The target was a 4Fe-4S ferredoxin-type domain-containing protein.

Target sequence: MPKYGLLIDYDFCTGCHVCEVACKQEHNRPPGDWGIHVMEVEPKIAGGKLYYFPFPTDHCNLCGKRIAKGLQPACVQHCQANVMKFGKIEELINYIQGKTKTVLWVPH

Starting nanobody (VHH), numbered sequentially along the chain: QLQLVESGGGLVQAGGSMRLSCAASGSIIDYPIGWHRQAPGKQRELVAAIFDDAIDYDDSVKGRFTISRDNTKNTVYLQMNSLKVEDTAVYYCARHDFTPPRWSYWGQGTQVTVSS

Modelled complex:
């Protein structure tokens, strides 16, 4: 049973792409291998607003080695807009209360 | 309330071995557990940590220390071999929480003294 996830408040994502670079550096990922990838949703299809969405892929392992030593996942630690949070699913659900455009992502 | 209790410390000669135990009053399987140490006049430092199948060691103890876990006993161990005088410290067991991300629960510590 999945126990952990990533909470993403994408309404405030600025599209800086730092999470992509941080994940590649942490995991030494080759070109074309993304643990997280920032997607752009243009205004025409998003109700007149430009959105960025940091999308974790199937390659995401939630940074188990960083977590073991008391660090946050690389993408969370380096997100300049602080839109991502890691934790237990049951605890992250409490942070959704009262928020919009927020996604809980569970890798497995 | 989760309580962590360290045991197994004491006096040992350089080159010797010692095993520390950290008994938890509740489940620790879902959280990072770390052994930290603090020598006189120094900052507390993480020396070994375990989370699920992931294990990490400080470079100063790699190859000499082994962290392990027995989930049926809610206990984490630190096997310390080839001990050096610089390993002398109070050793603490701690659990790391995620929201917020911090070491939230600490034992009272056990003294390890390595004599030459």
């Amino acid at each position: 049973m999945p126990k952990y996830g990533l909470l993403i408040d994408y309404d405030f994502c600025t599209g800086c792409h730092v999470c992509e670079v941080a994940c590649k550096q942490e995991h030494n990922r080759p070109p074309g291998d993304w643990g997280i990838h920032v997607m752009e949703v243009e205004p025409k299809i998003a109700g007149g607003k430009l959105y960025y969405f940091p999308f974790p892929t199937d390659h995401c392992n939630l940074c188990g080695k960083r977590i073991a030593k008391g660090l946050q996942p690389a993408c969370v630690q380096h997100c300049q807009a602080n839109v991502m949070k890691f934790g237990k699913i049951e605890e992250l659900i409490n942070y959704i209360q009262g928020k919009t455009k927020t996604v809980l992502w569970v890798p497995h | 309330q989760l309580q962590l209790v360290e045991s197994g410390g004491g006096l040992v000669q350089a080159g010797g071995s010692m095993r520390l135990s950290c008994a938890a009053s509740g489940s620790i399987i879902d959280y990072p557990i770390g052994w930290h140490r603090q020598a006189p006049g120094k900052q507390r430092e993480l020396v070994a940590a375990i989370f699920d199948d992931a294990i990490d060691y400080d470079d100063s103890v790699k190859g000499r220390f082994t962290i392990s876990r027995d989930n049926t006993k809610n206990t984490v161990y630190l096997q310390m071999n080839s001990l050096k005088v610089e390993d002398t410290a109070v050793y603490y067991c701690a659990r790391h929480d995620f929201t917020p991300p911090r070491w939230s629960y600490w034992g009272q510590g056990t003294q390890v003294t390595v004599s030459s």

Every structure and every change in binding described here was predicted by computation, and none was measured.

## Candidate 1: F51V

F51V shrank a CDR2 phenylalanine that rested against target Y4, I67 and A68. Predicted affinity fell sharply, and the starting design remained the parent. The candidate could not be placed reliably on the target. Valine is also hydrophobic, but was probably too short to cover this nonpolar patch.

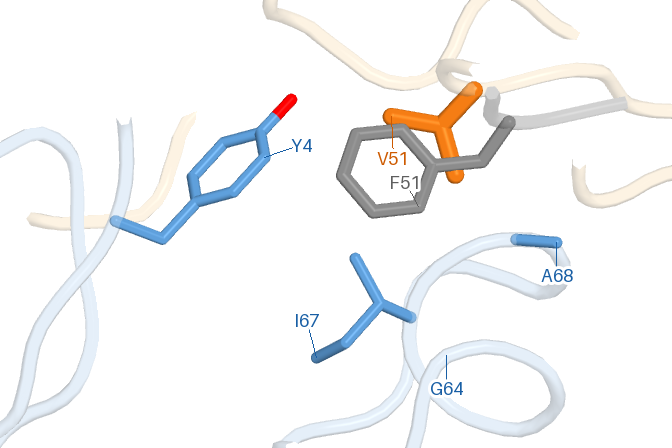
F51V near target Y4, G64, I67 and A68, with the old side chain gray, the new one orange and target residues blue. Here and below, any dashes link polar atoms that lie close in one sampled model; the text counts only contacts that most of the models share.

## Candidate 2: P32F

In CDR1, P32F replaced a proline that touched I67 and A68 on a target helix. The predicted effect was strongly negative. No dependable model of the complex emerged, perhaps because a rigid aromatic ring could not fit so close to the helix.

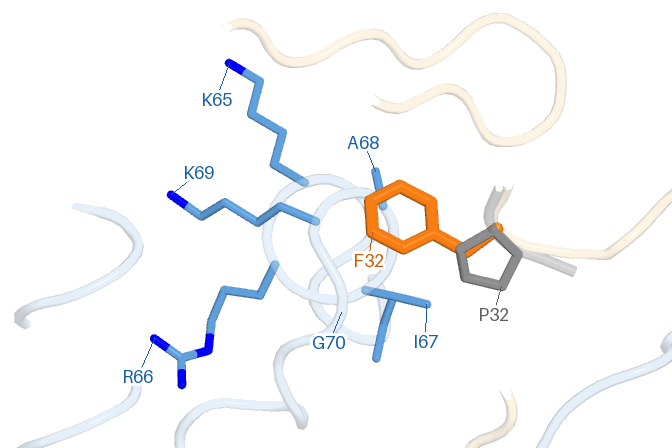
P32F overlaid on the parent's pose, beside target residues K65 to G70.

## Candidate 3: I55T+T99S

This candidate paired I55T, at a CDR2 position with no consistent target contact, with T99S in CDR3. Binder T99 had touched target K85 and Y95 and hydrogen-bonded to E91. Together the mutations caused a large fall in predicted affinity and left the binding geometry uncertain. Serine kept the hydroxyl but lacked a methyl group that may have aided packing, although I55T could also have disturbed the nanobody itself.

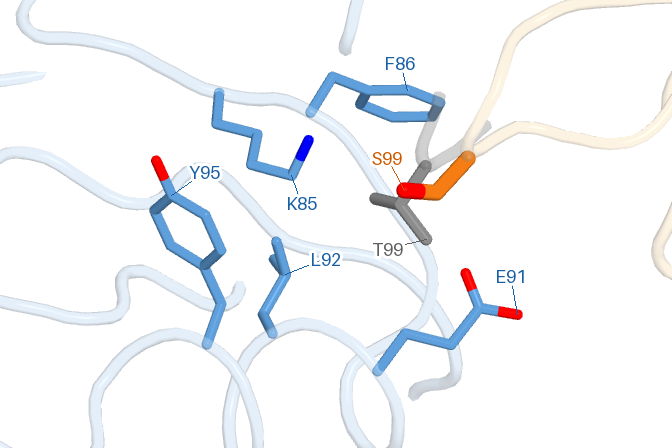
T99S with target K85, F86, E91, L92 and Y95.

## Candidate 4: F98D

F98D put an aspartate in place of the CDR3 ring that lay among target Y4, I67, F86, G87 and K88. Predicted affinity dropped steeply, and no bound arrangement could be trusted. A short, charged side chain probably left this largely hydrophobic site unfilled while being costly to remove from water.

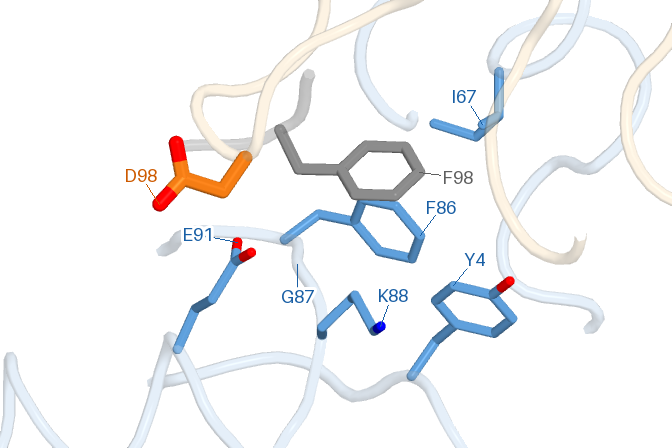
F98D overlaid on the parent's pose, among target Y4, I67, F86, G87 and K88.

## Candidate 5: Y31L+A49F

Y31L removed a CDR1 tyrosine that leaned on target K88 and hydrogen-bonded to E91, while A49F enlarged a CDR2 alanine touching target A68. The pair had a strongly negative predicted effect, with no reliable placement on the target. Crowding at the helix or loss of the tyrosine's hydrogen bond could have been responsible, and the two could not be separated.

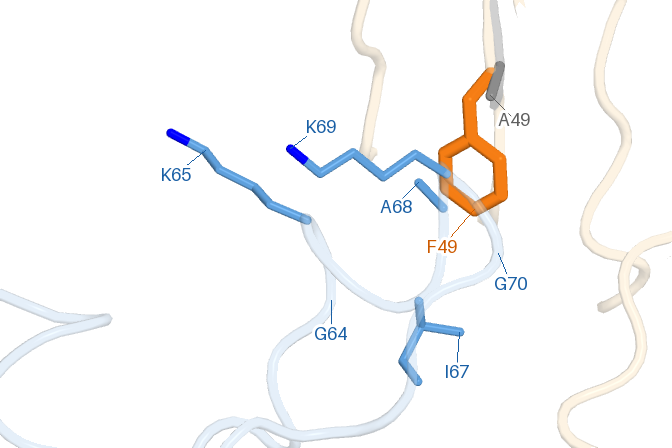
A49F overlaid on the parent's pose, near target K65, I67, A68 and K69.

## Candidate 6: T99V

T99V swapped a hydroxyl for a methyl group on the threonine that contacted target K85, E91 and Y95. Predicted affinity was essentially unchanged, so the parent was kept. Binder V99 still touched target Y95 but lost the K85 contact and the hydrogen bond to E91. That bond therefore appeared dispensable, at least when a nonpolar group of similar size took the hydroxyl's place.

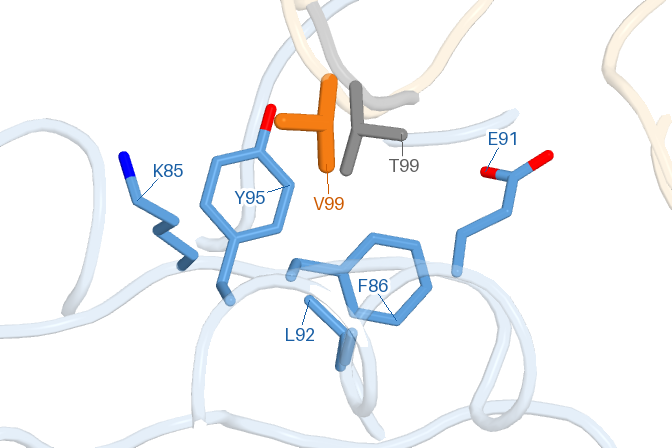
T99V beside target K85, F86, E91, L92 and Y95.

## Candidate 7: P32L

P32L introduced leucine where proline had met target I67 and A68. The predicted effect was about neutral, and the mutation was not adopted. Binder L32 touched only target A68, which binder D56 now also reached. Binder D30 lost its salt bridge to target K88, and binder L46 and A54 lost contact with target K69 and K65, respectively. The interface seemed able to adjust around a flexible leucine without net benefit.

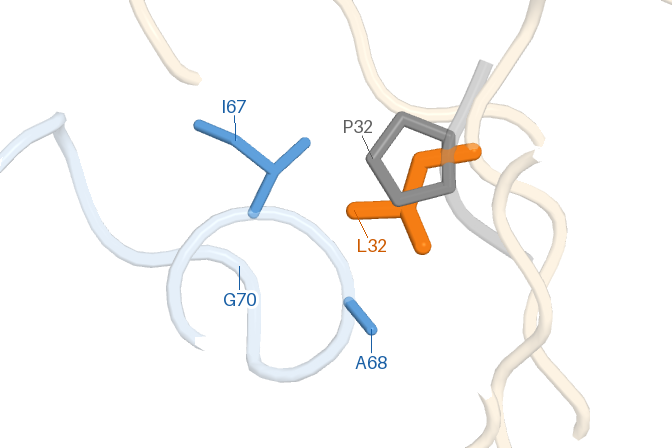
P32L next to target I67, A68 and G70.

## Candidate 8: Y31Q+D56Y

Y31Q changed the tyrosine that contacted target K88 and E91, and D56Y changed a CDR2 aspartate lying against target K69. Predicted affinity fell. Both new residues still touched their respective lysines, but the hydrogen bond from position 31 to target E91 was gone. Binder D30 gave up its salt bridge with target K3 and touched P2 instead, and binder F98 lost target Y4. Weaker polar pairing may have contributed, though neither mutation was tested alone.

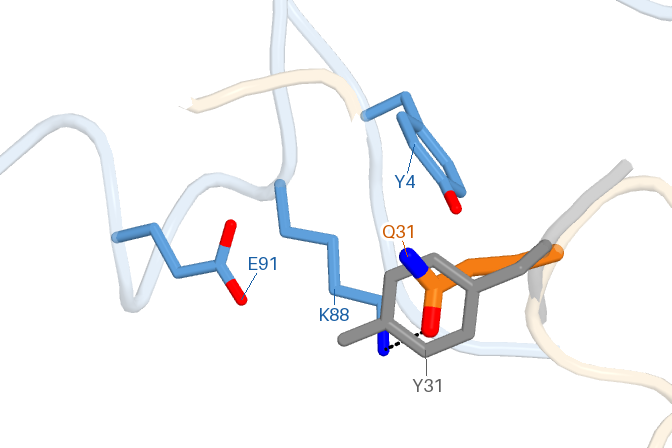
Y31Q with target Y4, K88 and E91.

## Candidate 9: P32L+T99L

P32L+T99L placed leucines at two sites: the proline beside target I67 and A68, and the threonine beside target K85, E91 and Y95. The predicted effect was positive, and this candidate became the parent.

Binder L99 lay against target K85, G87, E91, L92 and Y95, while binder L32 touched target A68. Binder L46 and A54 lost their lysine contacts, and binder H96 lost its hydrogen bond to the backbone of target G70. Since P32L alone had been neutral, the gain pointed to T99L, at least in this pairing. Its longer nonpolar side chain probably filled the space between the target's strand and helix better.

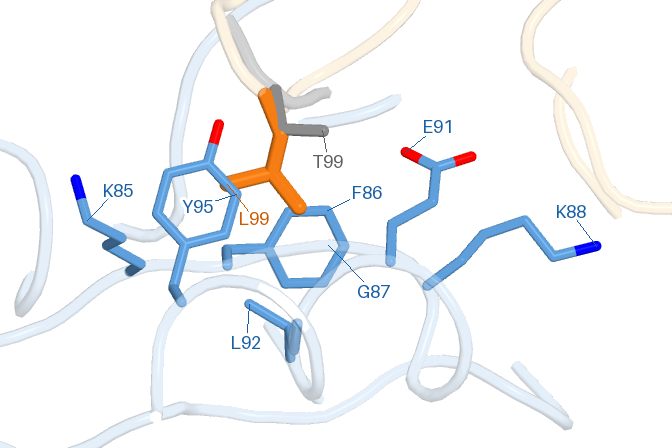
T99L among target K85, G87, E91, L92 and Y95.

## Candidate 10: D30F+D56E+P101T

D30F+D56E+P101T altered all three CDRs. In the parent, D30 made a backbone hydrogen bond with target Y4, D56 touched target A68 and K69, and P101 touched target Q72. The combination lowered predicted affinity.

Binder F30 kept the backbone bond, E56 additionally reached target K65, and T101 hydrogen-bonded to target Q72. Elsewhere, binder F98 gained target G70 and binder L99 lost target K85. These contacts did not readily explain the decline.

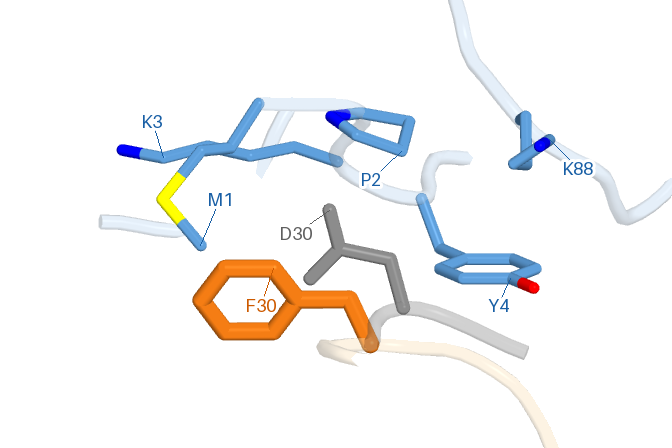
D30F near target M1, P2, K3, Y4 and K88.

## Candidate 11: A49Y+F51R

A49Y enlarged an alanine that only grazed target A68, and F51R replaced the ring then contacting target M1, Y4 and I67. The predicted effect was large and negative, and the complex could not be modelled with confidence. Arginine may have brought charge into a nonpolar patch, or tyrosine may have crowded the helix, as was suspected for A49F.

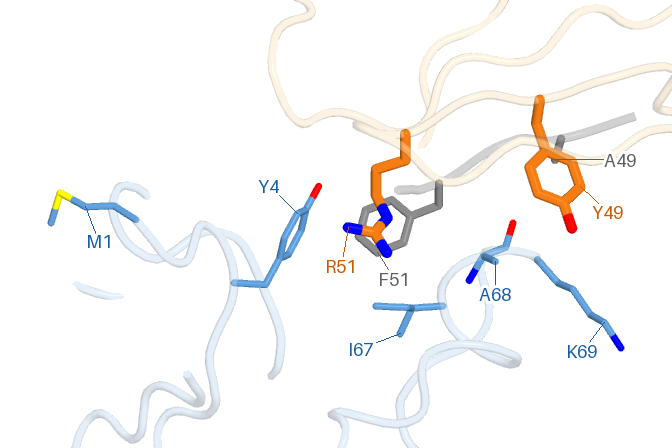
F51R and A49Y with target M1, Y4, I67, A68 and K69.

## Candidate 12: A54Y

A54Y added an aromatic ring at a CDR2 position that had only marginal contact with target G64 and A68. Predicted affinity rose, and A54Y joined P32L+T99L in the parent. Binder Y54 settled against target G64 and K65, and binder L32 now reached target I67. Because glycine has no side chain, the helix probably offered an open surface for the ring, bordered by the lysine's hydrocarbon stem.

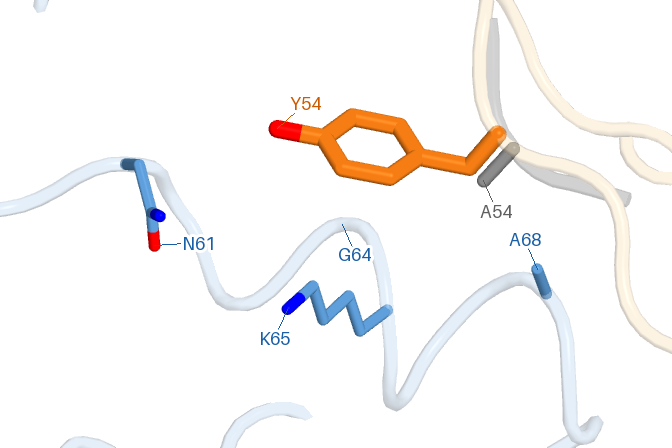
A54Y beside target N61, G64, K65 and A68.

## Candidate 13: F98V

F98V substituted a small, branched side chain for the phenylalanine contacting target Y4, I67 and F86. A steep fall in predicted affinity followed, with no trustworthy bound structure. Valine and aspartate had now both fared badly here, which suggested that the site needed a large side chain as well as a nonpolar one.

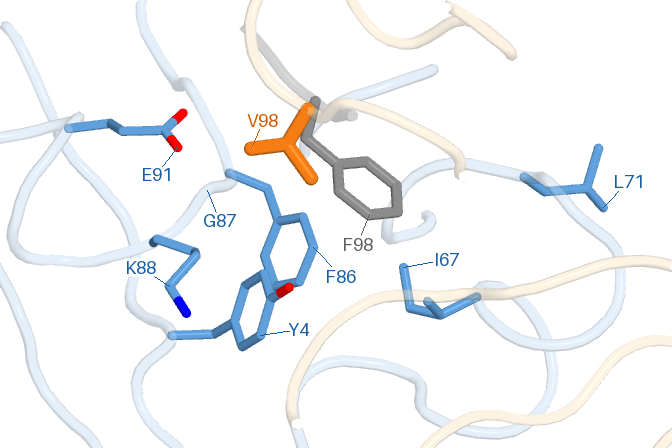
F98V overlaid on the parent's pose, near target Y4, I67, L71 and F86.

## Candidate 14: D30W+F98L+L99Q

D30W changed the residue that made a backbone hydrogen bond with target Y4. Alongside it, F98L replaced the ring against target Y4, I67 and F86, and L99Q replaced the leucine against target K85, E91, L92 and Y95. The predicted effect was strongly negative, and the nanobody's position was unresolved. Losing an aromatic ring and making its neighbor polar plausibly weakened CDR3 packing, but no single mutation could be blamed.

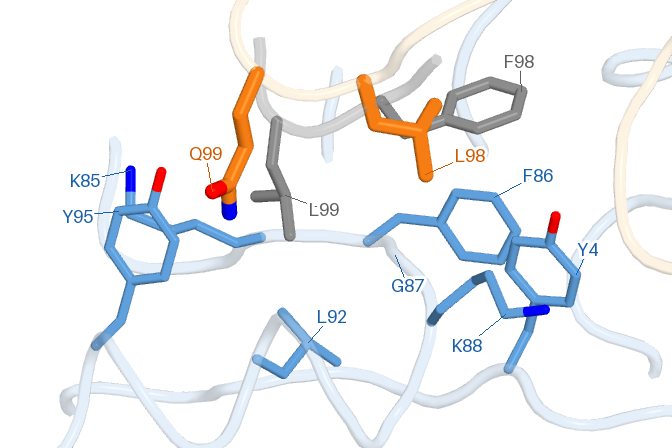
F98L and L99Q overlaid on the parent's pose, with target Y4, K85, F86, L92 and Y95.

## Candidate 15: L99F

L99F put an aromatic ring where leucine met target K85, E91, L92 and Y95. Predicted affinity went down. Binder F99 touched the same residues, and binder D30 gained a contact with target P2, so the contacts alone did not account for the result. A flat, bulkier ring may have matched the site less well than a branched aliphatic chain.

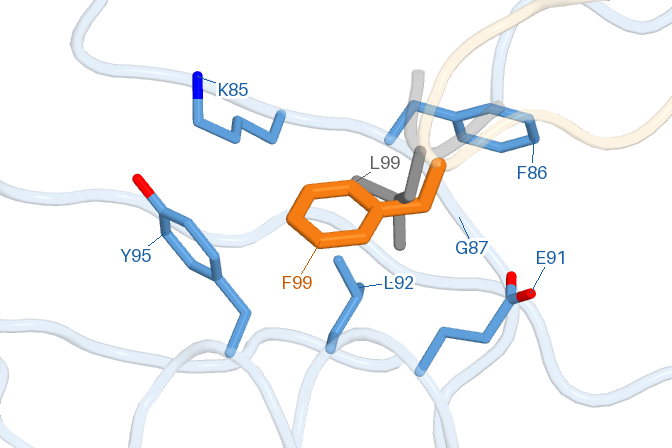
L99F among target K85, E91, L92 and Y95.

## Candidate 16: F51L+F98W+L99I

F51L reduced the side chain against target Y4, I67 and A68, and F98W enlarged the one against target Y4, I67 and F86. L99I moved the branch point of the residue touching target K85, E91, L92 and Y95. The predicted effect was positive, and all three mutations passed into the parent.

Binder W98 kept the phenylalanine's partners and extended to target G70, L71 and Q72, while I99 retained the leucine's contacts. Binder L51 touched target M1 and Y4, and binder D52 now contacted M1 and hydrogen-bonded to its backbone. Binder L46 regained target K69, whereas L32 lost target I67. The broader reach of tryptophan was a plausible source of the gain, but the individual contributions were not isolated.

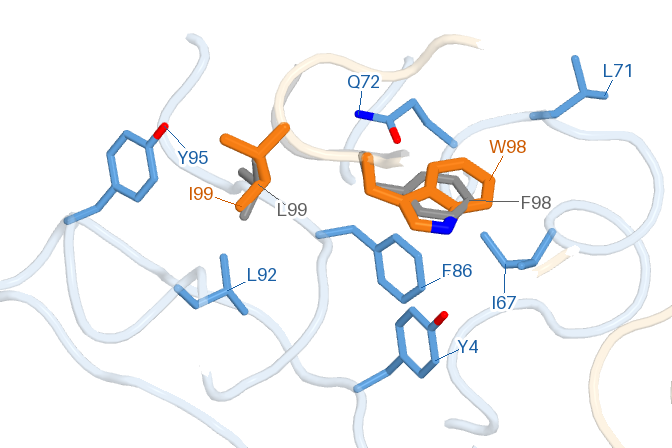
F98W and L99I with target Y4, I67, L71, Q72, F86, L92 and Y95.

## Candidate 17: L32Y

L32Y exchanged the leucine resting on target A68 for tyrosine. Predicted affinity fell far below the parent's, and no convincing complex was obtained. Together with P32F, this suggested that the space beside the helix accepted proline or leucine but not an aromatic ring.

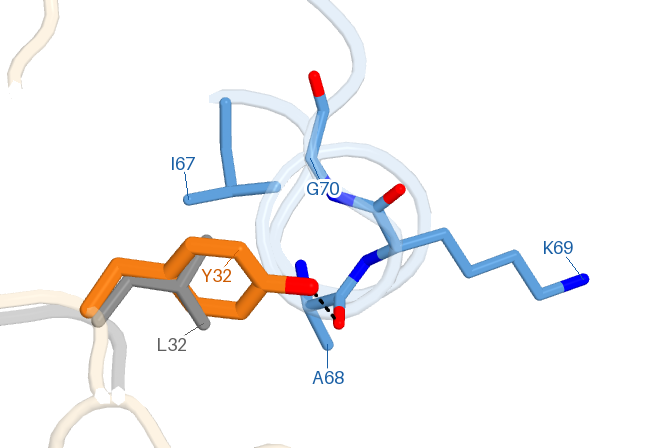
L32Y next to target I67, A68, K69 and G70.

## Candidate 18: I99A

I99A cut the side chain contacting target K85, E91, L92 and Y95 back to a methyl group. Its predicted effect was strongly negative, and the binding mode became uncertain. Alanine was probably too small to reach the nonpolar surface that leucine and isoleucine had covered.

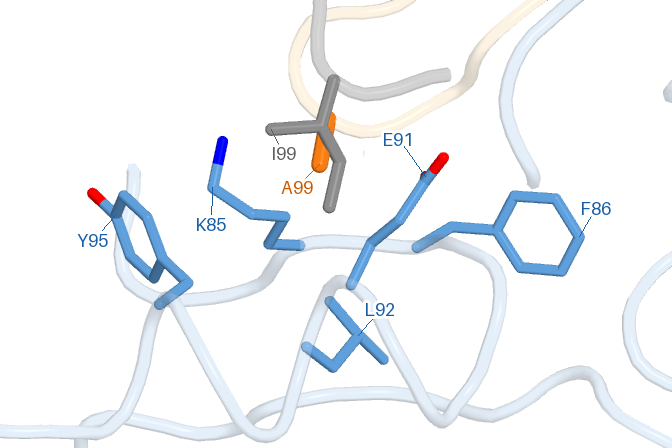
I99A beside target K85, F86, E91, L92 and Y95.

## Candidate 19: Y54T+D56G+W98D

Y54T removed the ring against target G64 and K65, and D56G removed the side chain against target A68 and K69. W98D replaced the tryptophan spanning target Y4, I67, G70, L71, Q72 and F86. Predicted affinity fell heavily, with no reliable bound model, and the parent was retained. The earlier F98D result made W98D a likely contributor, although the CDR2 mutations may have added to the loss.

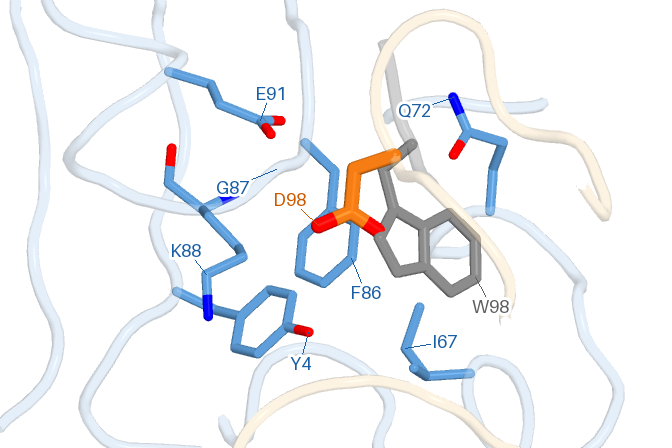
W98D overlaid on the parent's pose, near target Y4, I67, Q72 and F86.

## Final design

The best design was candidate 16, which carried P32L+F51L+A54Y+F98W+T99I relative to the start. Its predicted affinity was far higher than that of the starting nanobody, and its interface was modelled with confidence.

Final sequence: QLQLVESGGGLVQAGGSMRLSCAASGSIIDYLIGWHRQAPGKQRELVAAILDDYIDYDDSVKGRFTISRDNTKNTVYLQMNSLKVEDTAVYYCARHDWIPPRWSYWGQGTQVTVSS

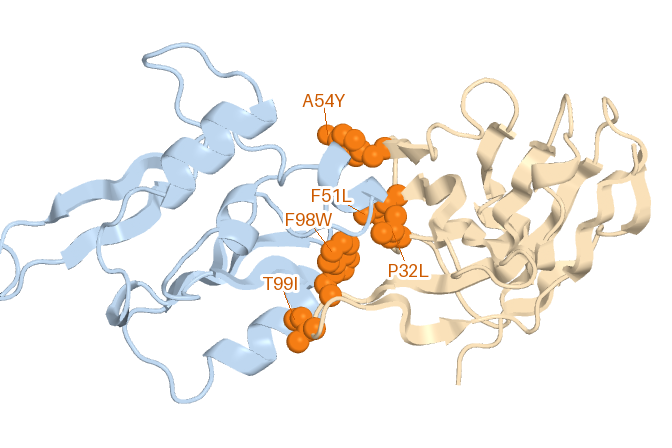
The final complex, with the target pale blue, the binder pale orange and the side chains that differ from the start as orange spheres.

## What the predictions favored

The predictions favored a hydrophobic pair in CDR3, each residue sized to its site. Binder position 98 called for a large aromatic side chain against target Y4, I67 and F86, with tryptophan also reaching the G70 to Q72 loop. Position 99 did best with leucine or isoleucine against target K85, E91, L92 and Y95. Valine there only matched threonine, phenylalanine was worse than leucine, and alanine was far worse than isoleucine.

In CDR2, the predictions favored tyrosine at position 54, over target G64 and K65, and a substantial hydrophobic residue at 51, near target Y4. Phenylalanine served at 51, as did leucine in the company of W98 and I99. In CDR1, position 32 accepted proline or leucine beside target A68. Around this core, the best design kept binder D30, Y31 and D56 against target K3, K88 and K69, respectively, and binder P101 against target Q72. These four were mutated only in combinations, so their separate importance remained uncertain.

The clearest predicted liabilities were aromatic rings at binder position 32, valine at 51, valine or aspartate at 98, and alanine at 99. Aromatic residues at 49, arginine at 51, and serine or glutamine at 99 also looked worth avoiding, although each appeared only alongside other mutations.